# Substitutions in a minibinder against a Poribacteria STAS domain-containing protein

Target sequence: MISSIALGGTYTVKITVCKKEEIVIFRLKGRVISPSTKKILETVEETLTRHASSPRLVFDFREVTRIDGAGLGMLMKIYTKILPCGGKIAVININKHIRNVIVRTRLIAVLKCFKSESDAVAALLQCS

Starting binder sequence: MSVSVEIKIIKDEDGKYGVRNIIEIGDKVEESPAFLDFEDEEDVKEFAELLKPILSPHYKREAANQ

Structure prediction before any mutation:
């Protein structure tokens, strides 16, 4: 279920939720900056209340036009929420600049980056 | 071996906010050269609060593995 406002107007971000096997994929479209990061976080939190323990989440940034530090902060909040449940998070299609920031901040240890959805899904299915 | 993680909030010449990690392991100090583009001070403060508890266990495990 997508909880972004759908009034036929202009959105800064759209969120599509897909499930493949036991993996929940969030496909993001638009700008992942404040305040859209709050809407994304709310959508993820609602999804988590409806799904199994030990969630495995993939965030697809292919159609994301902009992401900043608030976007990374959002991913960190999600990680801290799912960590007690043994959850895992992966990101795909993130640009080289943001990937370098993830590496430099040492967040690569918790935010796994993959080139493709199939690679991320395979990796998260094998981690249990 | 003691491990300390501090997160400095910095503001650049363009008025954007970022963070710099300062990690102390024993008598060695390491600074992370990572800057993140935050336009809102509240966002960078929240980011820093989240980062510290994520990084501290990681560096404590690295120190124990020396």
């Amino acid at each position: 279920m997508i909880s972004s406002i759908a009034l036929g107007g202009t959105y800064t971000v759209k969120i599509t939720v897909c499930k493949k096997e036991e993996i929940v994929i969030f496909r993001l479209k638009g700008r992942v900056i404040s305040p859209s990061t709050k809407k994304i976080l709310e959508t993820v939190e609602e999804t988590l209340t409806r799904h199994a323990s030990s969630p495995r989440l993939v965030f697809d940034f292919r159609e994301v036009t902009r992401i900043d530090g608030a976007g990374l902060g959002m991913l960190m909040k999600i990680y801290t929420k799912i960590l007690p449940c043994g959850g895992k998070i992966a990101v795909i299609n993130i640009n080289k600049h943001i990937r370098n920031v993830i590496v430099r901040t040492r967040l690569i240890a918790v935010l796994k980056c993959f080139k493709s959805e199939s690679d991320a899904v395979a990796a998260l299915l094998q981690c249990s | 071996m003691s491990v300390s993680v501090e997160i400095k909030i910095i503001k650049d010449e363009d008025g954007k906010y970022g963070v710099r990690n300062i990690i102390e392991i024993g008598d060695k100090v390491e600074e992370s050269p990572a800057f993140l583009d935050f336009e809102d001070e509240e966002d960078v403060k929240e980011f820093a609060e989240l980062l510290k508890p994520i990084l501290s266990p990681h560096y404590k495990r690295e120190a124990a593995n020396q």

The target is a STAS domain-containing protein from a Poribacteria bacterium. The site is a largely nonpolar helical surface that includes Gly69, Leu72, Met76, Val101 and Leu107, bordered by the charged Arg66, Lys77, Arg104 and Arg106. The 66-residue binder meets it with a helix and with nearby strands and loops.

All structures and effects on binding are computed predictions, and none has been measured. Each step is compared with the working design, the best so far, which is initially the starting binder.

## Step 1: I54V

Ile54, in the binder's helix, rests against target Met76, Thr80 and Val110. With valine, predicted binding is unchanged, and isoleucine stays. Val54 keeps Met76 and Val110 and touches Tyr79 in place of Thr80, so a smaller branched side chain apparently serves this patch equally well.

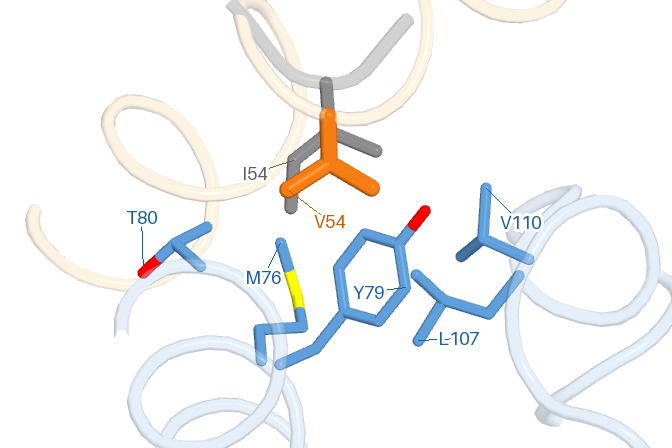
I54V near Met76, Tyr79, Thr80 and Val110, with the old side chain gray, the new one orange and target residues blue. Each close-up shows one of several predicted models, with close polar atoms joined by dashes; the text goes by what most predictions agree on, which may be fewer bonds.

## Step 2: E30F

Glu30, on the binder's third strand, forms a salt bridge with target Arg106. Phenylalanine is predicted to be harmless but is not adopted. The bridge disappears and the ring finds no lasting partner, suggesting that this charge pair contributes little.

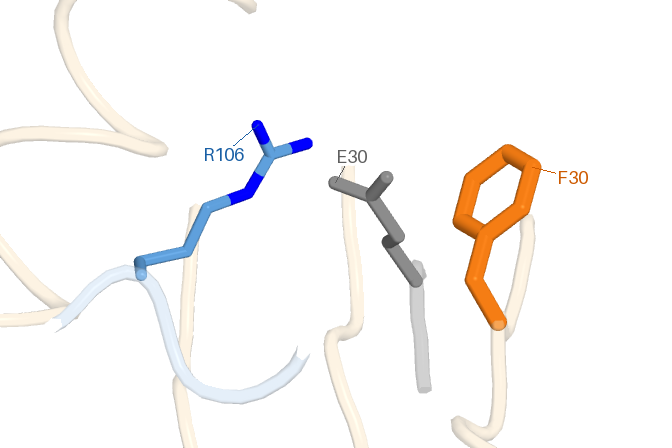
E30F with target Arg106.

## Step 3: A34Q

Ala34, on the binder's fourth strand, only grazes target Arg104. The glutamine variant comes out level in the prediction and is set aside. Gln34 is just as marginal a contact. Elsewhere, binder Asp37 pairs with target Arg66 and binder Phe47 reaches target Leu107, while binder Tyr59 stops lying against target Arg106, with no evident net effect.

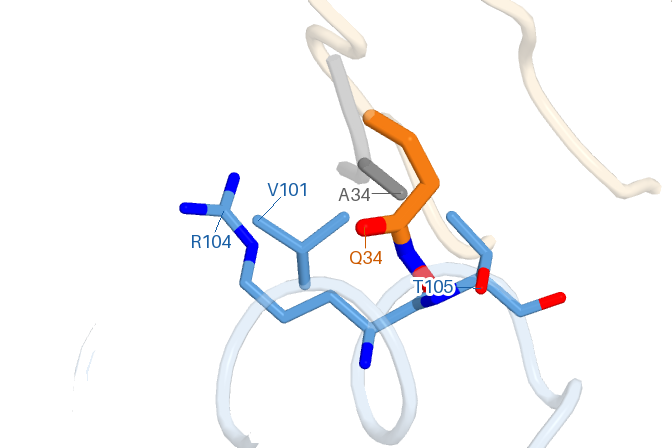
A34Q with target Val101, Arg104 and Thr105.

## Step 4: A34Y

Tyrosine now replaces the same binder alanine at the fringe of target Arg104. Predicted binding again holds steady, and alanine remains. Tyr34 makes no persistent contact, although binder Phe47 again reaches target Leu107. The position probably has room for large side chains but little for them to grip.

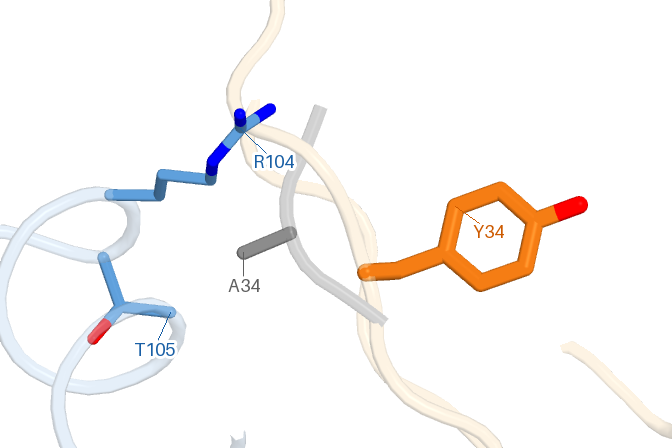
A34Y with target Arg104 and Thr105.

## Step 5: F47D

Phe47, in the binder's helix, covers target Leu72, Gly73 and Met76. The aspartate variant is a poorer predicted binder and is dropped. Its placement on the target is too uncertain to assign contacts. A short, charged side chain is presumably a poor substitute for a ring on this nonpolar surface.

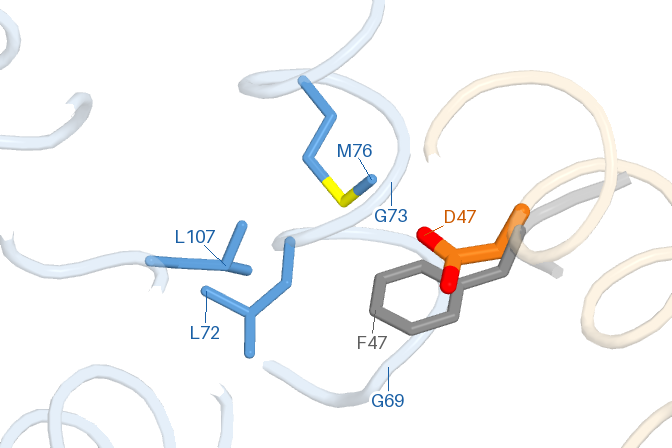
F47D, laid onto the earlier design's pose, with target Gly69, Leu72, Gly73, Met76 and Leu107.

## Step 6: F47N

Asparagine, polar but uncharged, replaces the same binder ring over target Leu72, Gly73 and Met76. It comes out behind in the prediction, so phenylalanine stays. Again no reliable binding arrangement emerges, which points to lost nonpolar bulk as a problem beyond charge alone.

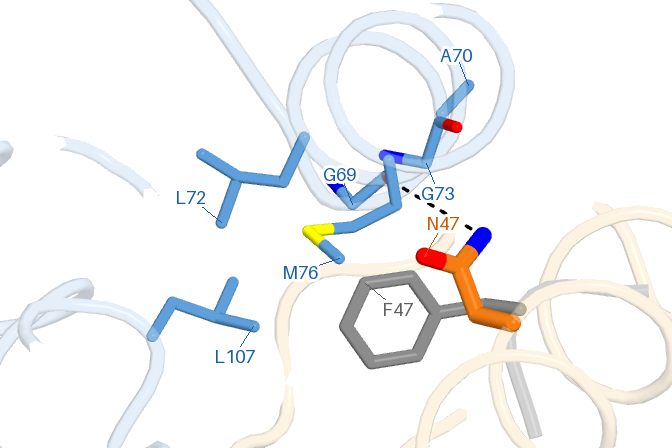
F47N with target Gly69, Leu72, Gly73, Met76 and Leu107.

## Step 7: P53R

Pro53 lies in the binder's helix and has no regular contact with the target. Arginine is predicted to be helpful, and P53R enters the working design. Arg53 has no consistent partner either, so contacts do not explain the gain. Proline cannot donate a backbone hydrogen bond, and replacing it may steady the helix.

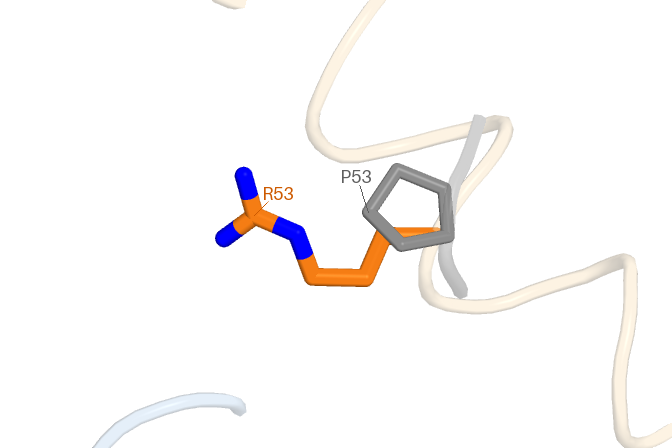
P53R, with no target residue close enough to be drawn.

## Step 8: F47Y

Tyrosine adds a hydroxyl to binder Phe47, which lies over target Leu72, Gly73 and Met76. The prediction shows essentially no difference, and the working design keeps phenylalanine. Tyr47 loses Gly73 but still covers Leu72 and Met76. Unlike aspartate and asparagine, it preserves the aromatic ring, which is probably what matters.

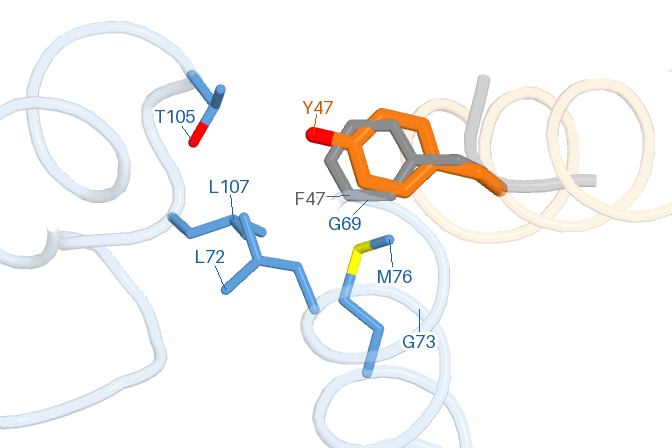
F47Y with target Gly69, Leu72, Gly73, Met76 and Leu107.

## Step 9: L36V

Leu36, on the binder's fourth strand, sits against target Gly69 and Val101. Valine is neutral in the prediction and is not carried forward. Val36 no longer reliably reaches the target, and binder Tyr59 loses its packing against target Arg106. In this design, the leucine's extra reach seems dispensable.

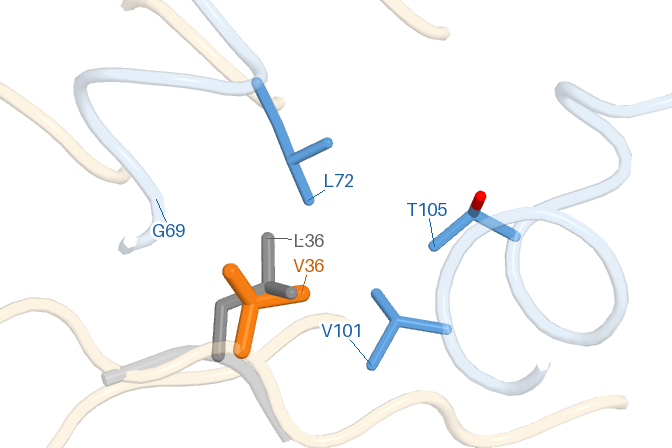
L36V with target Gly69, Leu72, Val101 and Thr105.

## Step 10: P57N

Pro57, further along the binder's helix, makes no sustained target contact. With asparagine, predicted binding is greatly improved, and the working design becomes P53R+P57N.

Asn57 also stays clear of the target, but the interface shifts. Binder Glu31 takes over the salt bridge to target Arg106 from binder Glu30 and also lies against that arginine. Binder Ala34 meets target Val101, while binder Glu46 loses its packing with target Lys77. The benefit is probably indirect, perhaps from a more regular helix that seats the binder better.

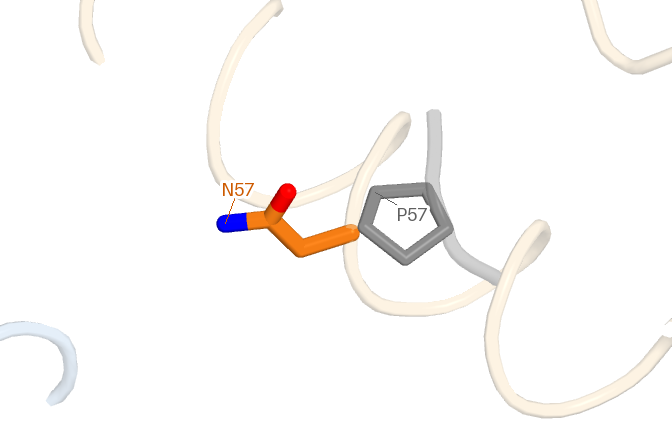
P57N, with no target residue close enough to be drawn.

## Step 11: L51R

Leu51, in the binder's helix, nestles among target Met76, Thr105 and Leu107. Arginine is predicted to destabilize the complex severely and is discarded. Arg51 keeps Thr105 and Leu107 and hydrogen-bonds to the Thr105 backbone, but loses Met76. Binder Asn21 gives up its own bond to that backbone, and binder Ile23 and Glu31 no longer rest on target Arg106. Placing a charge in this mostly nonpolar recess likely costs more than the new bond returns.

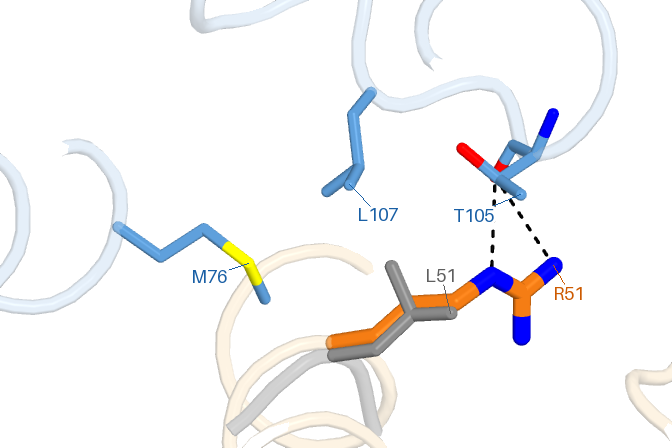
L51R with target Met76, Thr105 and Leu107.

## Step 12: F38I

Phe38, in a binder loop, lies against target Gly69. The isoleucine variant falls far behind in the prediction and is not kept. Ile38 still touches Gly69, but binder Asn21 loses its packing with target Thr105, and the salt bridge to target Arg106 reverts from binder Glu31 to Glu30. These contacts leave the size of the loss unexplained. A flat ring may fit better over glycine or better support the loop.

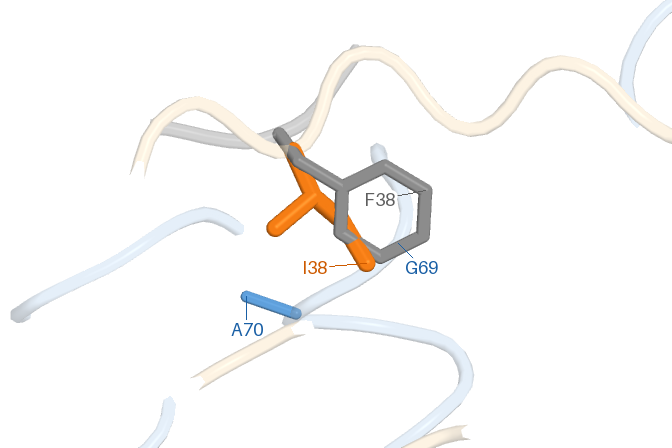
F38I with target Gly69 and Ala70.

## Step 13: F47Q

Glutamine replaces binder Phe47, which in the current working design covers target Leu72 and Met76. Predicted binding is sharply reduced, and phenylalanine is retained. Gln47 reaches Met76 but not Leu72, and binder Ala34 loses target Val101. As with aspartate and asparagine, a polar side chain appears unable to replace the ring's broad nonpolar face.

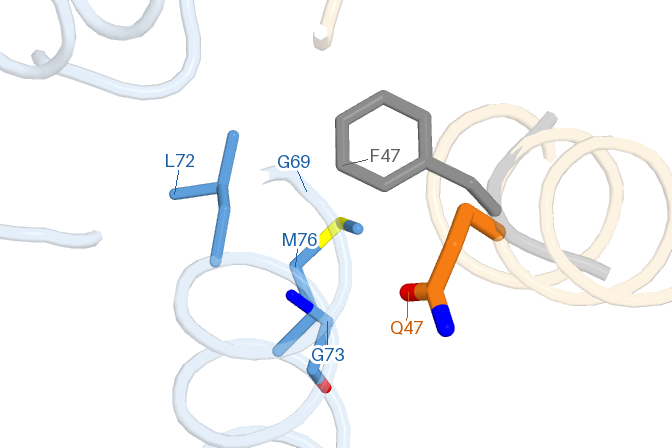
F47Q with target Gly69, Leu72, Gly73 and Met76.

## Step 14: L51H

Histidine takes the place of binder Leu51 among target Met76, Thr105 and Leu107. The result is a much poorer predicted binder, so leucine stays. His51 touches the same residues and hydrogen-bonds to the Thr105 backbone, while binder Asn21 loses its hold on Thr105. Both histidine and arginine thus seem to put polar groups where a nonpolar one fits, and to displace an existing hydrogen bond.

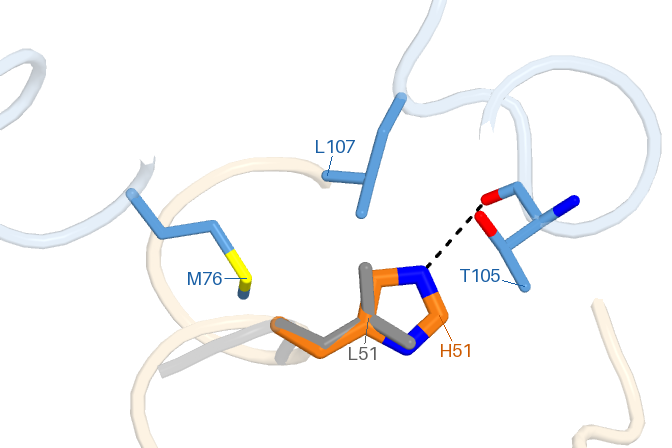
L51H with target Met76, Thr105 and Leu107.

## Step 15: L36F

Binder Leu36 now contacts target Leu72 as well as Gly69 and Val101. Phenylalanine is predicted to be very harmful and is dropped. Phe36 makes no stable target contact, neighboring binder Phe35 settles against target Val101 and Thr105, and binder Pro33 loses its backbone hydrogen bond to target Arg104. Since valine is tolerated in the earlier design, the likely problem is excess bulk that displaces the strand.

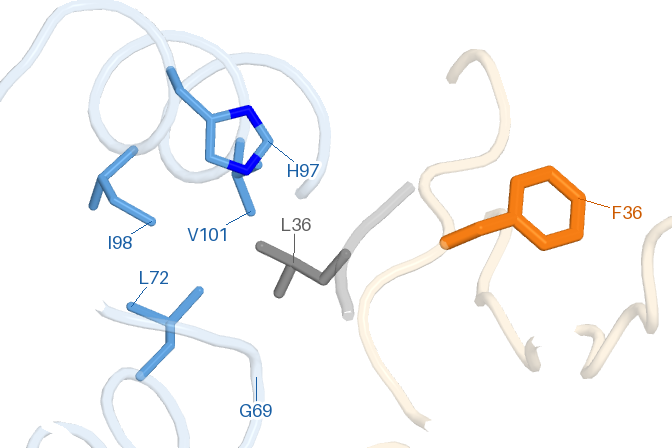
L36F with target Gly69, Leu72, His97, Ile98 and Val101.

## Step 16: P33D

Pro33, in a binder loop, hydrogen-bonds through its backbone to target Arg104. Aspartate leaves predicted binding about where it is and is not adopted. Asp33 keeps the bond, which plausibly needs no particular side chain. At target Arg106, binder Tyr59 loses its hydrogen bond and binder Glu30 replaces Glu31. That glutamate swap alone is therefore unlikely to explain the losses in other steps.

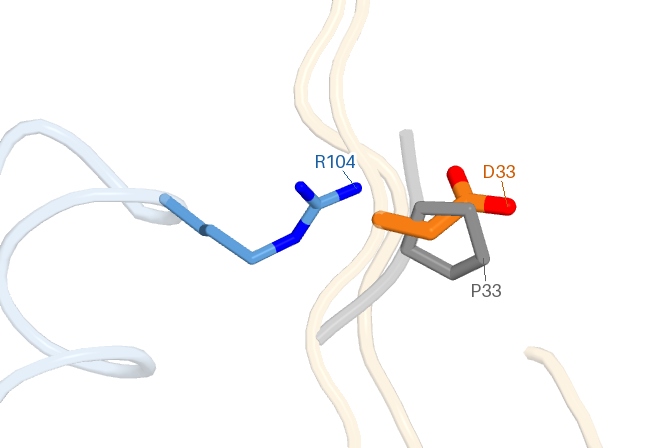
P33D with target Arg104.

## Step 17: F35L

Phe35, on the binder's fourth strand, makes a backbone hydrogen bond with target His97. Leucine comes out far behind in the prediction, and phenylalanine remains. Leu35 leans on target Val101 instead, and binder Pro33 loses its bond to target Arg104. The ring may help hold this stretch of backbone in position, although the contacts do not show how.

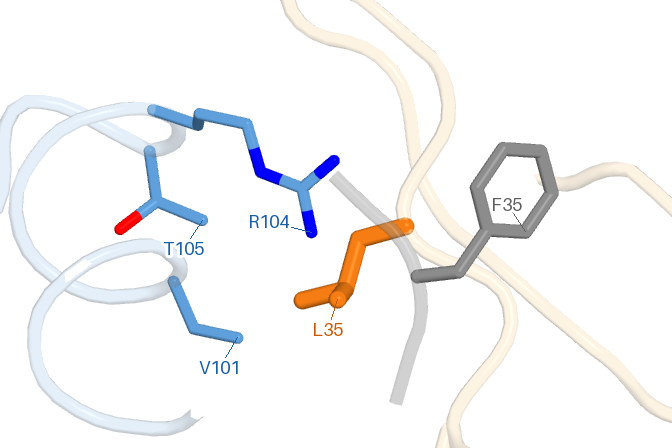
F35L with target Val101, Arg104 and Thr105.

## The final design

The best design is P53R+P57N, a far better predicted binder than the start, with a confidently modelled interface.

Final binder sequence: MSVSVEIKIIKDEDGKYGVRNIIEIGDKVEESPAFLDFEDEEDVKEFAELLKRILSNHYKREAANQ

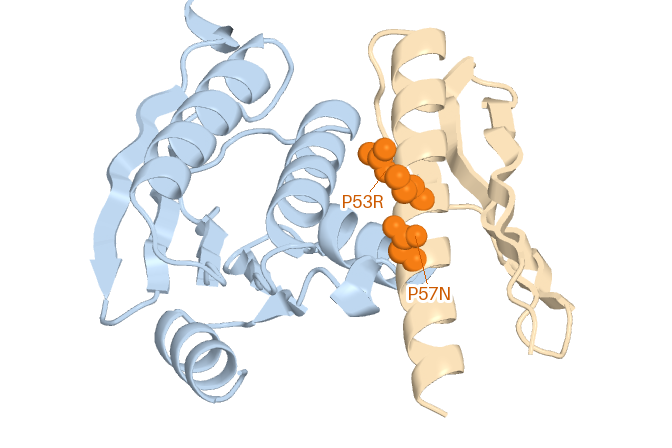
The final complex, with the target pale blue, the binder pale orange and the side chains that differ from the start as orange spheres.

## What the predictions favor for this target

The predictions favor a nonpolar binder face over target Leu72, Met76 and Leu107. Binder position 47 calls for an aromatic ring, either phenylalanine or tyrosine, and position 51 for leucine rather than arginine or histidine. Position 54 accepts isoleucine or valine. Polar side chains at 47 and 51 are best avoided, even when they offer a hydrogen bond.

Along the binder's fourth strand and the following loop, shape appears to matter. Phenylalanine is preferred to the aliphatic replacements tried at 35 and 38, whereas 36, facing target Gly69 and Val101, suits a modest aliphatic residue rather than a ring. Binder positions 30, 33 and 34 tolerate the substitutions tried. In the final model, binder Glu31, Asp37 and Glu46 pair with target Arg106, Arg66 and Lys77, respectively, though their individual value is untested.

Both predicted gains arise away from direct contact. The predictions favor a binder helix without proline at 53 and 57, probably because it presents the nonpolar face more effectively.